The target was a LAGLIDADG homing endonuclease from Auanema sp. JU1783, or possibly one domain of it.

Target sequence: MAAESGKVNQLLKKYGVFIECPYDKVRCVLTGHELKPTVSALEEYIKSPKFQSAYDVHQILMENPDVFEELNKNLLGCKYTRRVLSRDRQTLLNHLNGKLFLRKKAKG

Starting nanobody, numbered sequentially along the chain: EVQLVESGGGQVETGGSLRLSCQASGSPISELLMAWFRQRPGKEREFVATISPFDDYTTYGSSVKGRFTISRDNAKSTVYLQMNSLKPEDTAVYYCYAWADGLRSWGQGTQVTVSS

This is the structural model for those sequences.
């Protein structure tokens, strides 16, 4: 109990994308998925492709504040280039290293 | 502030073509993302096509790619959607959309009906 509760708290803090919700559950704010916060349930969920894809994008958005705006649940708009991009790690990284983005961001 | 008015909707047979127009006023579209969305009966509004302002980068929804073409004419403040090879599932209200940082605007929509 104490060792599992401590490891649960470590996992929740490490990712920082879970909030408490009713019935002793947590909700992932990136996906809306709810689960009881046990070590096994959290580790299984965190390994899932759905979470990993959402978390990769989340990290890119956190590392690049004020660049993207959410246009709908699957599309991001870049404020500098005004392109629409899929919520996809490789698409976003390619865009952030692209000549148009770098030129527009340098101008302000 | 930009106001958007769609036109060109109507009824057409399967396999036919239509060209939608979206006239913008109030602001130039030369620096705006322009887009088309649609709402099919019983469905949520969904993405159809976008065209970016600075390099005309286009993106299409998977169900329309290869059949629809978005284009813009900045001098006329107009965006177009050429719809070819139309299918009954393309029946929807089509909406023009404009976006930039701090600006979001929708048109009123135009009905497209594709008969069997």
């Amino acid at each position: 109990m104490a060792a599992e509760s401590g490891k649960v708290n470590q996992l929740l803090k490490k990712y920082g994308v879970f909030i408490e919700c009713p019935y002793d559950k947590v909700r992932c704010v990136l996906t809306g998925h709810e689960l009881k916060p046990t070590v096994s349930a959290l580790e299984e969920y965190i390994k899932s492709p759905k979470f990993q894809s959402a978390y990769d994008v989340h990290q890119i958005l956190m590392e690049n504040p004020d660049v993207f705006e959410e246009l709908n649940k699957n599309l991001l708009g870049c404020k500098y280039t005004r392109r629409v991009l899929s919520r996809d790690r490789q698409t976003l990284l390619n865009h952030l290293n692209g000549k148009l983005f770098l030129r527009k961001k340098a101008k302000g | 502030e930009v106001q958007l008015v769609e036109s060109g909707g109507g009824q057409v047979e399967t396999g036919g073509s239509l060209r939608l127009s979206c006239q913008a006023s109030g602001s130039p579209i030369s620096e705006l993302l322009m887009a088309w969305f649609r709402q099919r009966p019983g469905k949520e509004r969904e993405f159809v096509a976008t065209i970016s302002p600075f390099d005309d980068y286009t993106t299409y929804g998977s169900s329309v790619k290869g059949r629809f073409t978005i284009s813009r004419d900045n001098a006329k403040s107009t965006v177009y959607l050429q719809m070819n090879s139309l299918k009954p599932e393309d029946t929807a209200v089509y909406y023009c959309y404009a976006w930039a940082d701090g600006l979001r605007s929708w048109g009123q929509g135009t009905q497209v009906t594709v008969s069997s």

All structures here were predicted, and the binding outcomes were computed from them rather than measured.

The first step, Tyr57Glu in the nanobody's CDR2, was predicted to leave binding about the same. The tyrosine had packed against the target's Arg83, and the glutamate formed a salt bridge with that residue instead, while the binder's Leu33 also came into contact with it. Arginine offers both a hydrocarbon stem and a charged tip, so one kind of recognition may simply have replaced another. Tyr57 was retained.

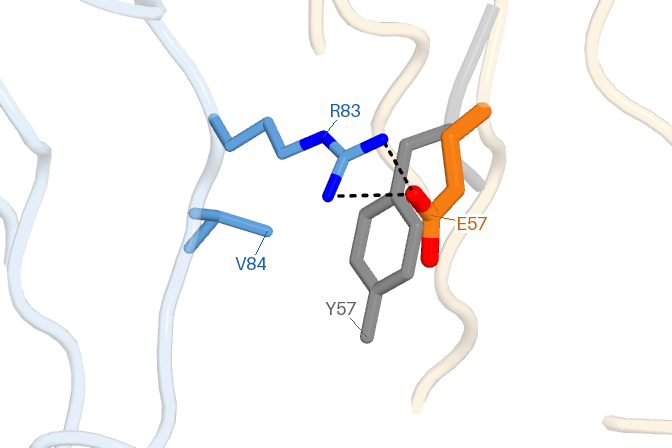
Tyr57Glu beside the target's Arg83 and Val84, with the old side chain in gray, the new one in orange and target residues in blue. Dashes in these pictures mark polar contacts in a single prediction; only those that persist from model to model count as bonds in the text.

Ser52Glu, also in CDR2, was expected to give a far weaker binder. The serine had rested against the target's Arg83, but with glutamate the nanobody could not be placed reliably on the target. Although the charges were complementary, the longer side chain probably lacked room. The substitution was discarded.

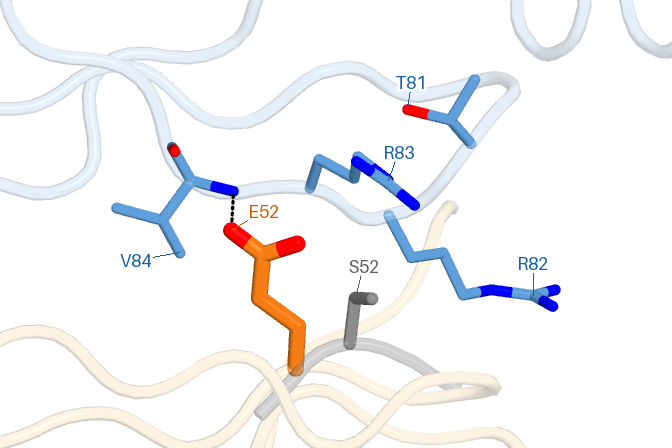
Ser52Glu with target residues Thr81 to Val84.

In CDR3, Leu103Ile made no appreciable difference to predicted binding. Neither isomer kept a steady contact with the target, so moving the branch point altered nothing evident at the interface. The leucine stayed.

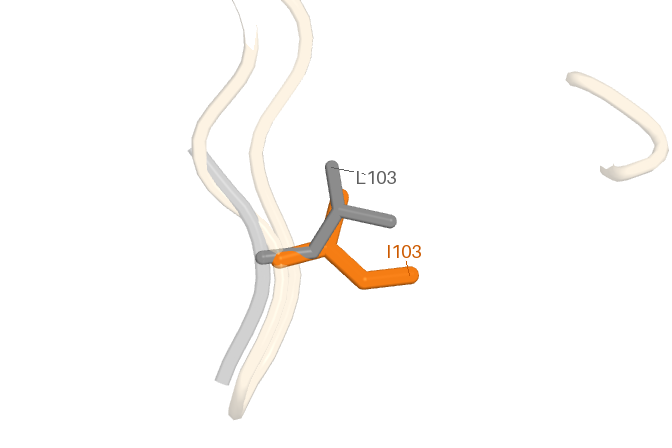
Leu103Ile, with no target residue near enough to be drawn.

Ser52Val was predicted to impair binding severely. In place of the serine's contact with the target's Arg83, the model offered no dependable binding arrangement. Valine is uncharged and branched close to the backbone, and its sharing glutamate's fate suggested that bulk was the common difficulty. It was not adopted.

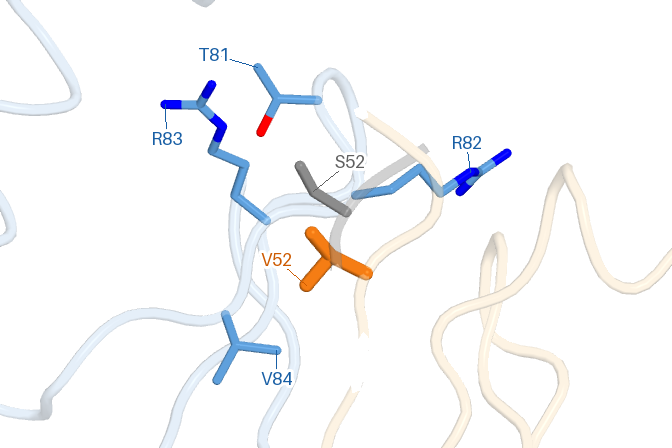
Ser52Val with target residues Thr81 to Val84.

With Ser52Ala, the nanobody was expected to be a stronger binder. Alanine lay against the target's Arg83 just as serine had, so the contacts alone did not explain the gain. A methyl group may have fitted a confined space while avoiding the cost of shielding a hydroxyl from water. This variant became the working design.

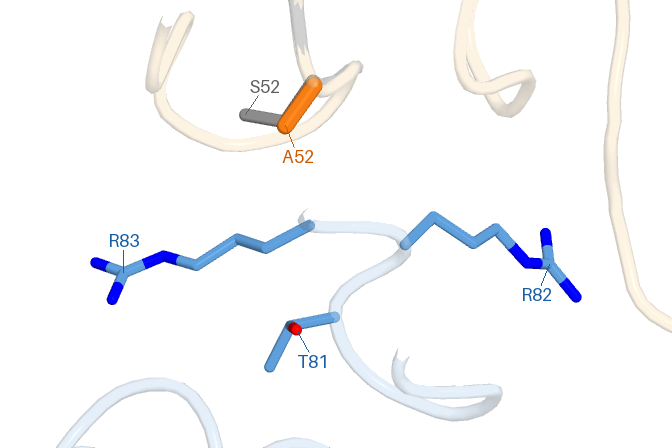
Ser52Ala with the target's Thr81, Arg82 and Arg83.

The next step, Tyr97Trp in CDR3, left expected binding essentially unchanged. Tyrosine had only grazed the target's Leu71, whereas the larger indole packed against it. The added hydrophobic contact brought no clear benefit, perhaps because it was peripheral, and Tyr97 remained.

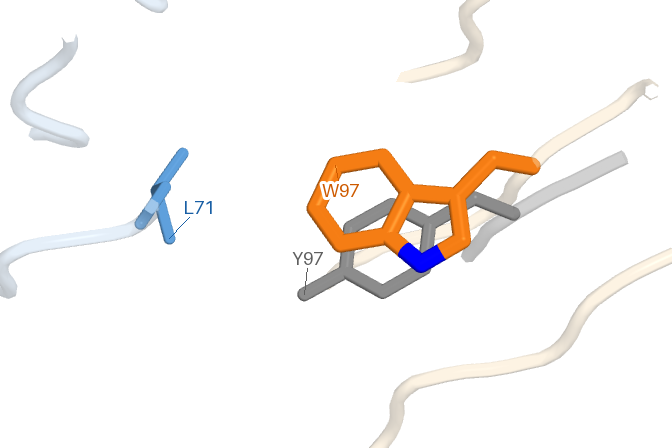
Tyr97Trp next to the target's Leu71.

Phe54Thr, in CDR2, was predicted to impair binding greatly. The phenyl ring had bridged two parts of the target, touching Thr81 and Arg82 where a loop enters a strand, and Leu100 and Lys104 in a helical region. With threonine, no convincing complex emerged, plausibly because a short polar side chain could not span that gap. Phenylalanine was kept.

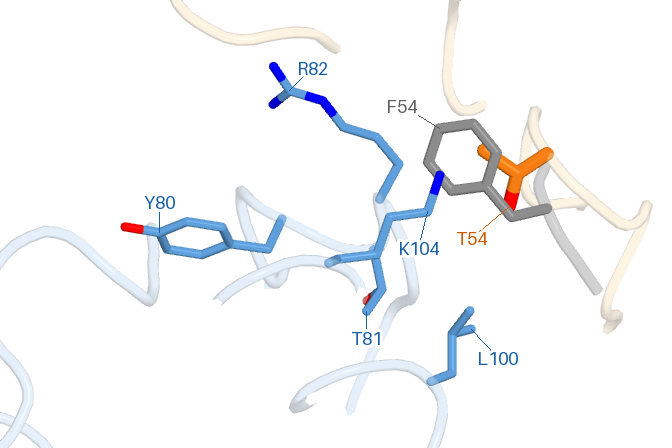
Phe54Thr among the target's Tyr80, Thr81, Arg82, Leu100 and Lys104.

A much weaker binder was also expected from Phe54Pro. The ring's contacts with the target's Thr81, Arg82, Leu100 and Lys104 again gave way to an uncertain docking. Proline is nonpolar, but it curls back onto its own backbone, so it probably lacked the reach and may also have distorted CDR2. The working design stood.

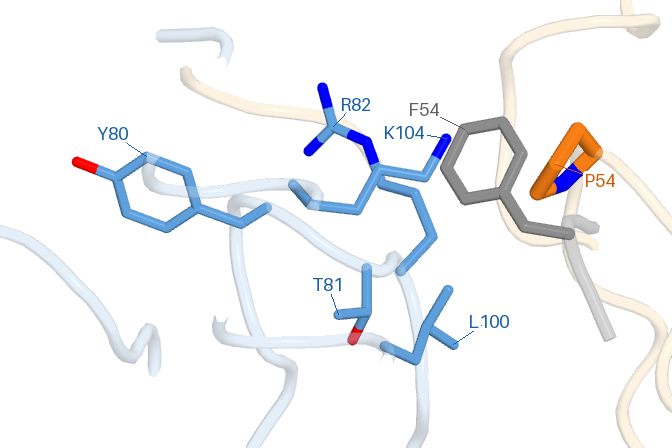
Phe54Pro among the target's Tyr80, Thr81, Arg82, Leu100 and Lys104.

Arg104Gly, in the binder's CDR3, was predicted to impair binding. The arginine had formed a salt bridge with the target's Glu69 and a hydrogen bond to the backbone of neighboring Glu70, and glycine held no lasting contact. The loop found some compensation: its Asp101 no longer sat near the like charge of Glu69 and paired with the target's Arg82, while the backbone of its Gly102 hydrogen-bonded to Glu69. These gains apparently fell short of replacing the arginine, which was retained.

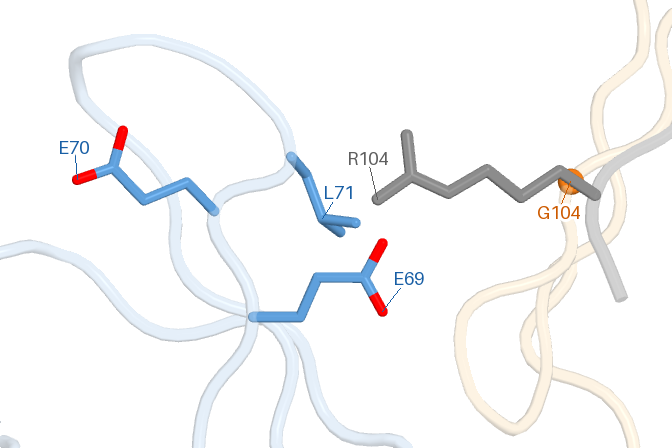
Arg104Gly opposite the target's Glu69, Glu70 and Leu71.

Tyr57Gly was expected to make a far weaker binder. In the working design, the tyrosine lay across the target's Arg83 and Leu85, and glycine engaged neither. The binder's Asp55 also lost contact with the target's Leu100, and its Thr59 lost a hydrogen bond to the backbone of the target's Val84, although Asp101 gained contact with the target's Lys79. Since glutamate had been tolerated earlier, position 57 seemed to need a side chain able to engage Arg83 and steady CDR2, though not necessarily a ring. Glycine was rejected.

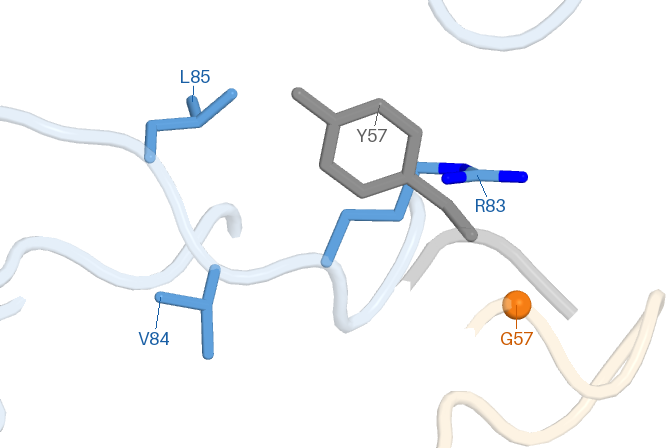
Tyr57Gly alongside the target's Arg83, Val84 and Leu85.

For Phe54Ile, the prediction was a large impairment of binding. Where phenylalanine had nestled among the target's Thr81, Arg82, Leu100 and Lys104, isoleucine yielded no trustworthy model of the complex. Hydrophobicity alone was apparently insufficient, and the length or flat face of the ring probably mattered. Phe54 stayed in place.

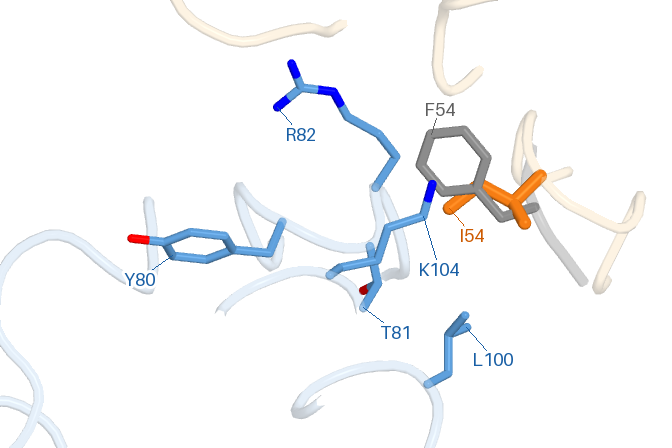
Phe54Ile among the target's Tyr80, Thr81, Arg82, Leu100 and Lys104.

Asp101Pro, in CDR3, was predicted to improve binding. The aspartate had placed a negative charge close to the target's Glu69. Proline removed that repulsion and packed against the target's Lys79 and Arg82, whose long side chains offer nonpolar surface despite their charges. Its ring may also have stiffened the loop, though this one substitution could not separate these effects. It joined Ala52 in the working design.

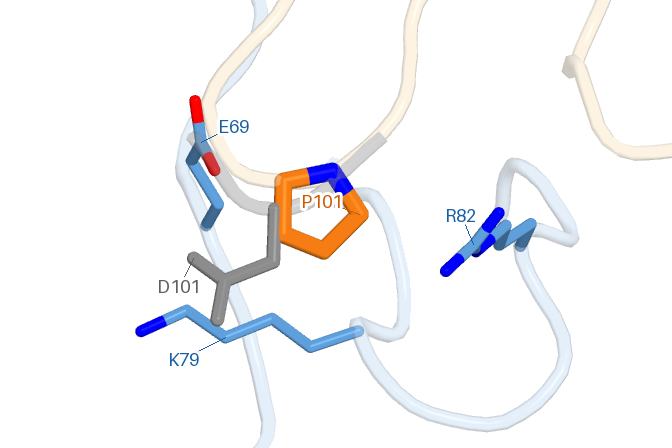
Asp101Pro with the target's Glu69, Lys79 and Arg82.

On this new background, Phe54Gln was expected to give a weaker binder. Glutamine preserved the ring's contacts with the target's Thr81 and Lys104 and added a hydrogen bond to the Thr81 backbone, but it lost Arg82. The binder's Ala52, Asp55 and Tyr57 also parted from the target's Arg83, Leu100 and Leu85, respectively. The new hydrogen bond seemed a poor exchange for packing along CDR2, and the substitution was dropped.

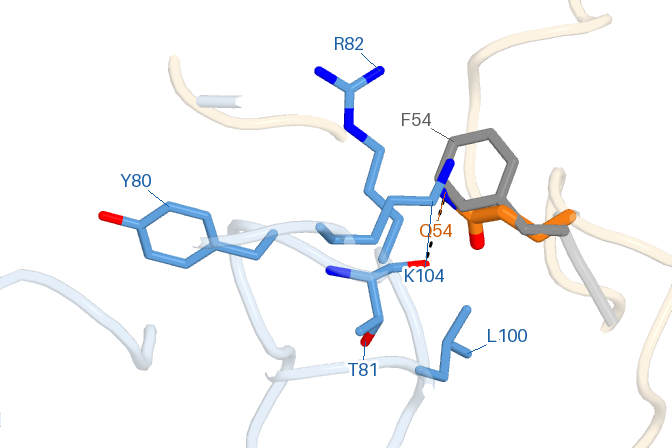
Phe54Gln among the target's Tyr80, Thr81, Arg82, Leu100 and Lys104.

Phe54Ile, tried again with Pro101 present, was predicted to impair binding sharply. This time the complex could be modelled, and isoleucine touched the target's Thr81 and Lys104 but missed Arg82. The binder's Asp55 and Tyr57 lost the target's Leu100 and Leu85, and Thr59 lost its hydrogen bond to the target's Val84. As with glutamine, the losses spread beyond the altered site, suggesting that the ring helped seat the whole loop. Phe54 was again retained.

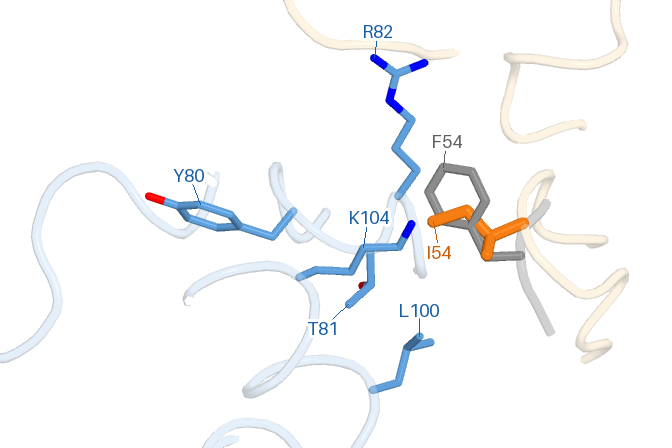
Phe54Ile in the Pro101 background, with the target's Tyr80, Thr81, Arg82, Leu100 and Lys104.

A stronger binder was expected from Leu33Ala in CDR1. Leucine had packed against the target's Val84, whereas alanine only brushed Val84 and Arg82. The reduced contact did not itself account for the improvement, although a smaller side chain may have eased crowding against the target strand. Ala33 was carried into the working design.

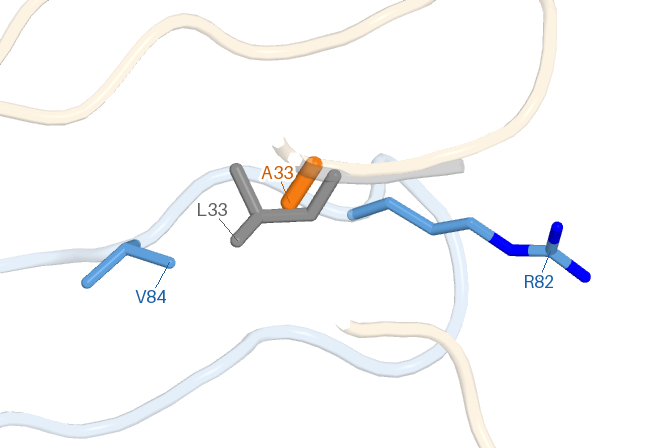
Leu33Ala facing the target's Arg82 and Val84.

Trp99Phe, in CDR3, was predicted to impair binding heavily. The tryptophan had hydrogen-bonded to the target's Glu69 and packed against Glu69, Leu71, Gly77 and Arg82. Phenylalanine, smaller and without the indole NH, made only glancing contact with Leu71 and Arg82. The binder's Phe54 also lost the target's Arg82, and the binder's Arg104 lost its hydrogen bond to the target's Glu70. Both the breadth of the indole and its donor group may have mattered, and tryptophan was kept.

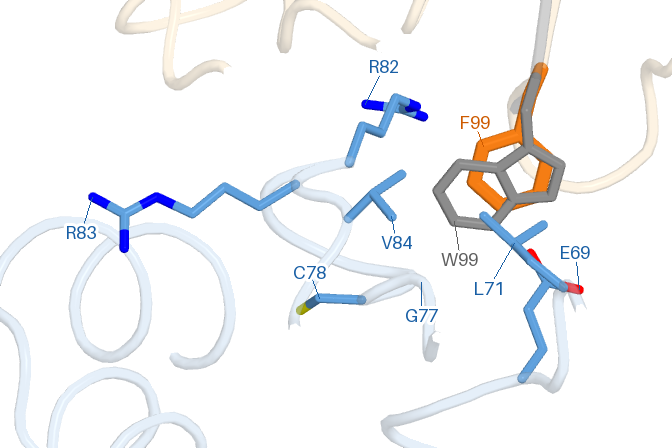
Trp99Phe with target residues including Glu69, Leu71, Gly77 and Arg82.

Glu31Asn, in CDR1, left the nanobody with about the same predicted binding. Both residues hydrogen-bonded to the target's Arg82 through their own backbone, which probably explained why the side-chain charge mattered little. Glu31 remained.

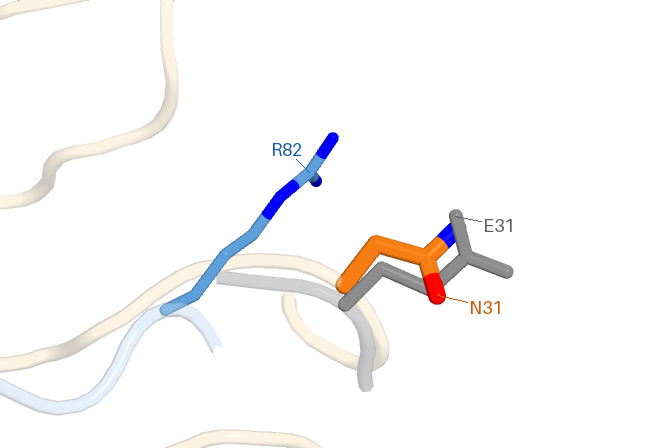
Glu31Asn near the target's Arg82.

The best design therefore carried Leu33Ala, Ser52Ala and Asp101Pro. It was expected to be a far stronger binder than the starting nanobody, although its interface was predicted with only moderate confidence.

Final sequence: EVQLVESGGGQVETGGSLRLSCQASGSPISELAMAWFRQRPGKEREFVATIAPFDDYTTYGSSVKGRFTISRDNAKSTVYLQMNSLKPEDTAVYYCYAWAPGLRSWGQGTQVTVSS

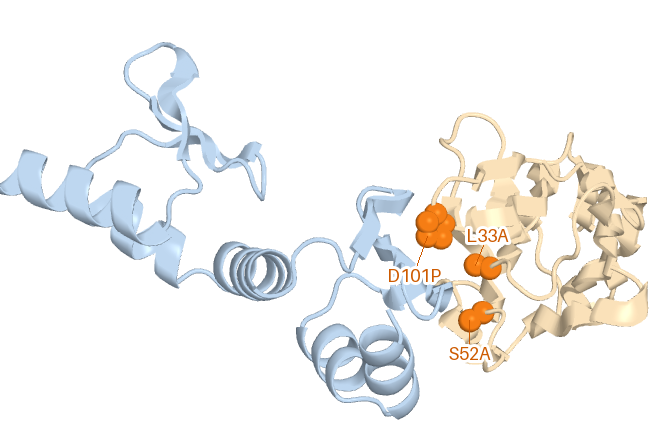
The whole final complex, with the target in pale blue, the binder in pale orange and the side chains that differ from the start as orange spheres.

Taken together, the predictions favored a binder with two aromatic anchors, both touching the target's Arg82. Phe54 linked the target's Thr81 and Arg82 to its helical Lys104, and none of the nonaromatic replacements matched it. Trp99 covered the target's Leu71 and Gly77 and donated a hydrogen bond to Glu69, a role that phenylalanine did not fill. Around that acidic residue, the predictions favored keeping the binder's Arg104 and replacing its Asp101 with an uncharged proline that lay against the target's Lys79 and Arg82.

Along the target strand from Arg82 to Leu85, the models preferred small alanines at binder positions 33 and 52, and a side chain at 57 that could engage Arg83, whether by packing or by charge. The binder's Asp55 added a salt bridge to the target's Arg83, Thr59 bonded to the backbone of its Val84, and framework residues Phe47 and Thr50 packed on its Leu75 and Val84, though none of these was varied. Binder positions 31, 97 and 103 were indifferent to the substitutions tried. What the predictions argued against was added bulk at 52, glycine at 57 or 104, aspartate facing the target's Glu69, and any trimming of the two aromatic anchors.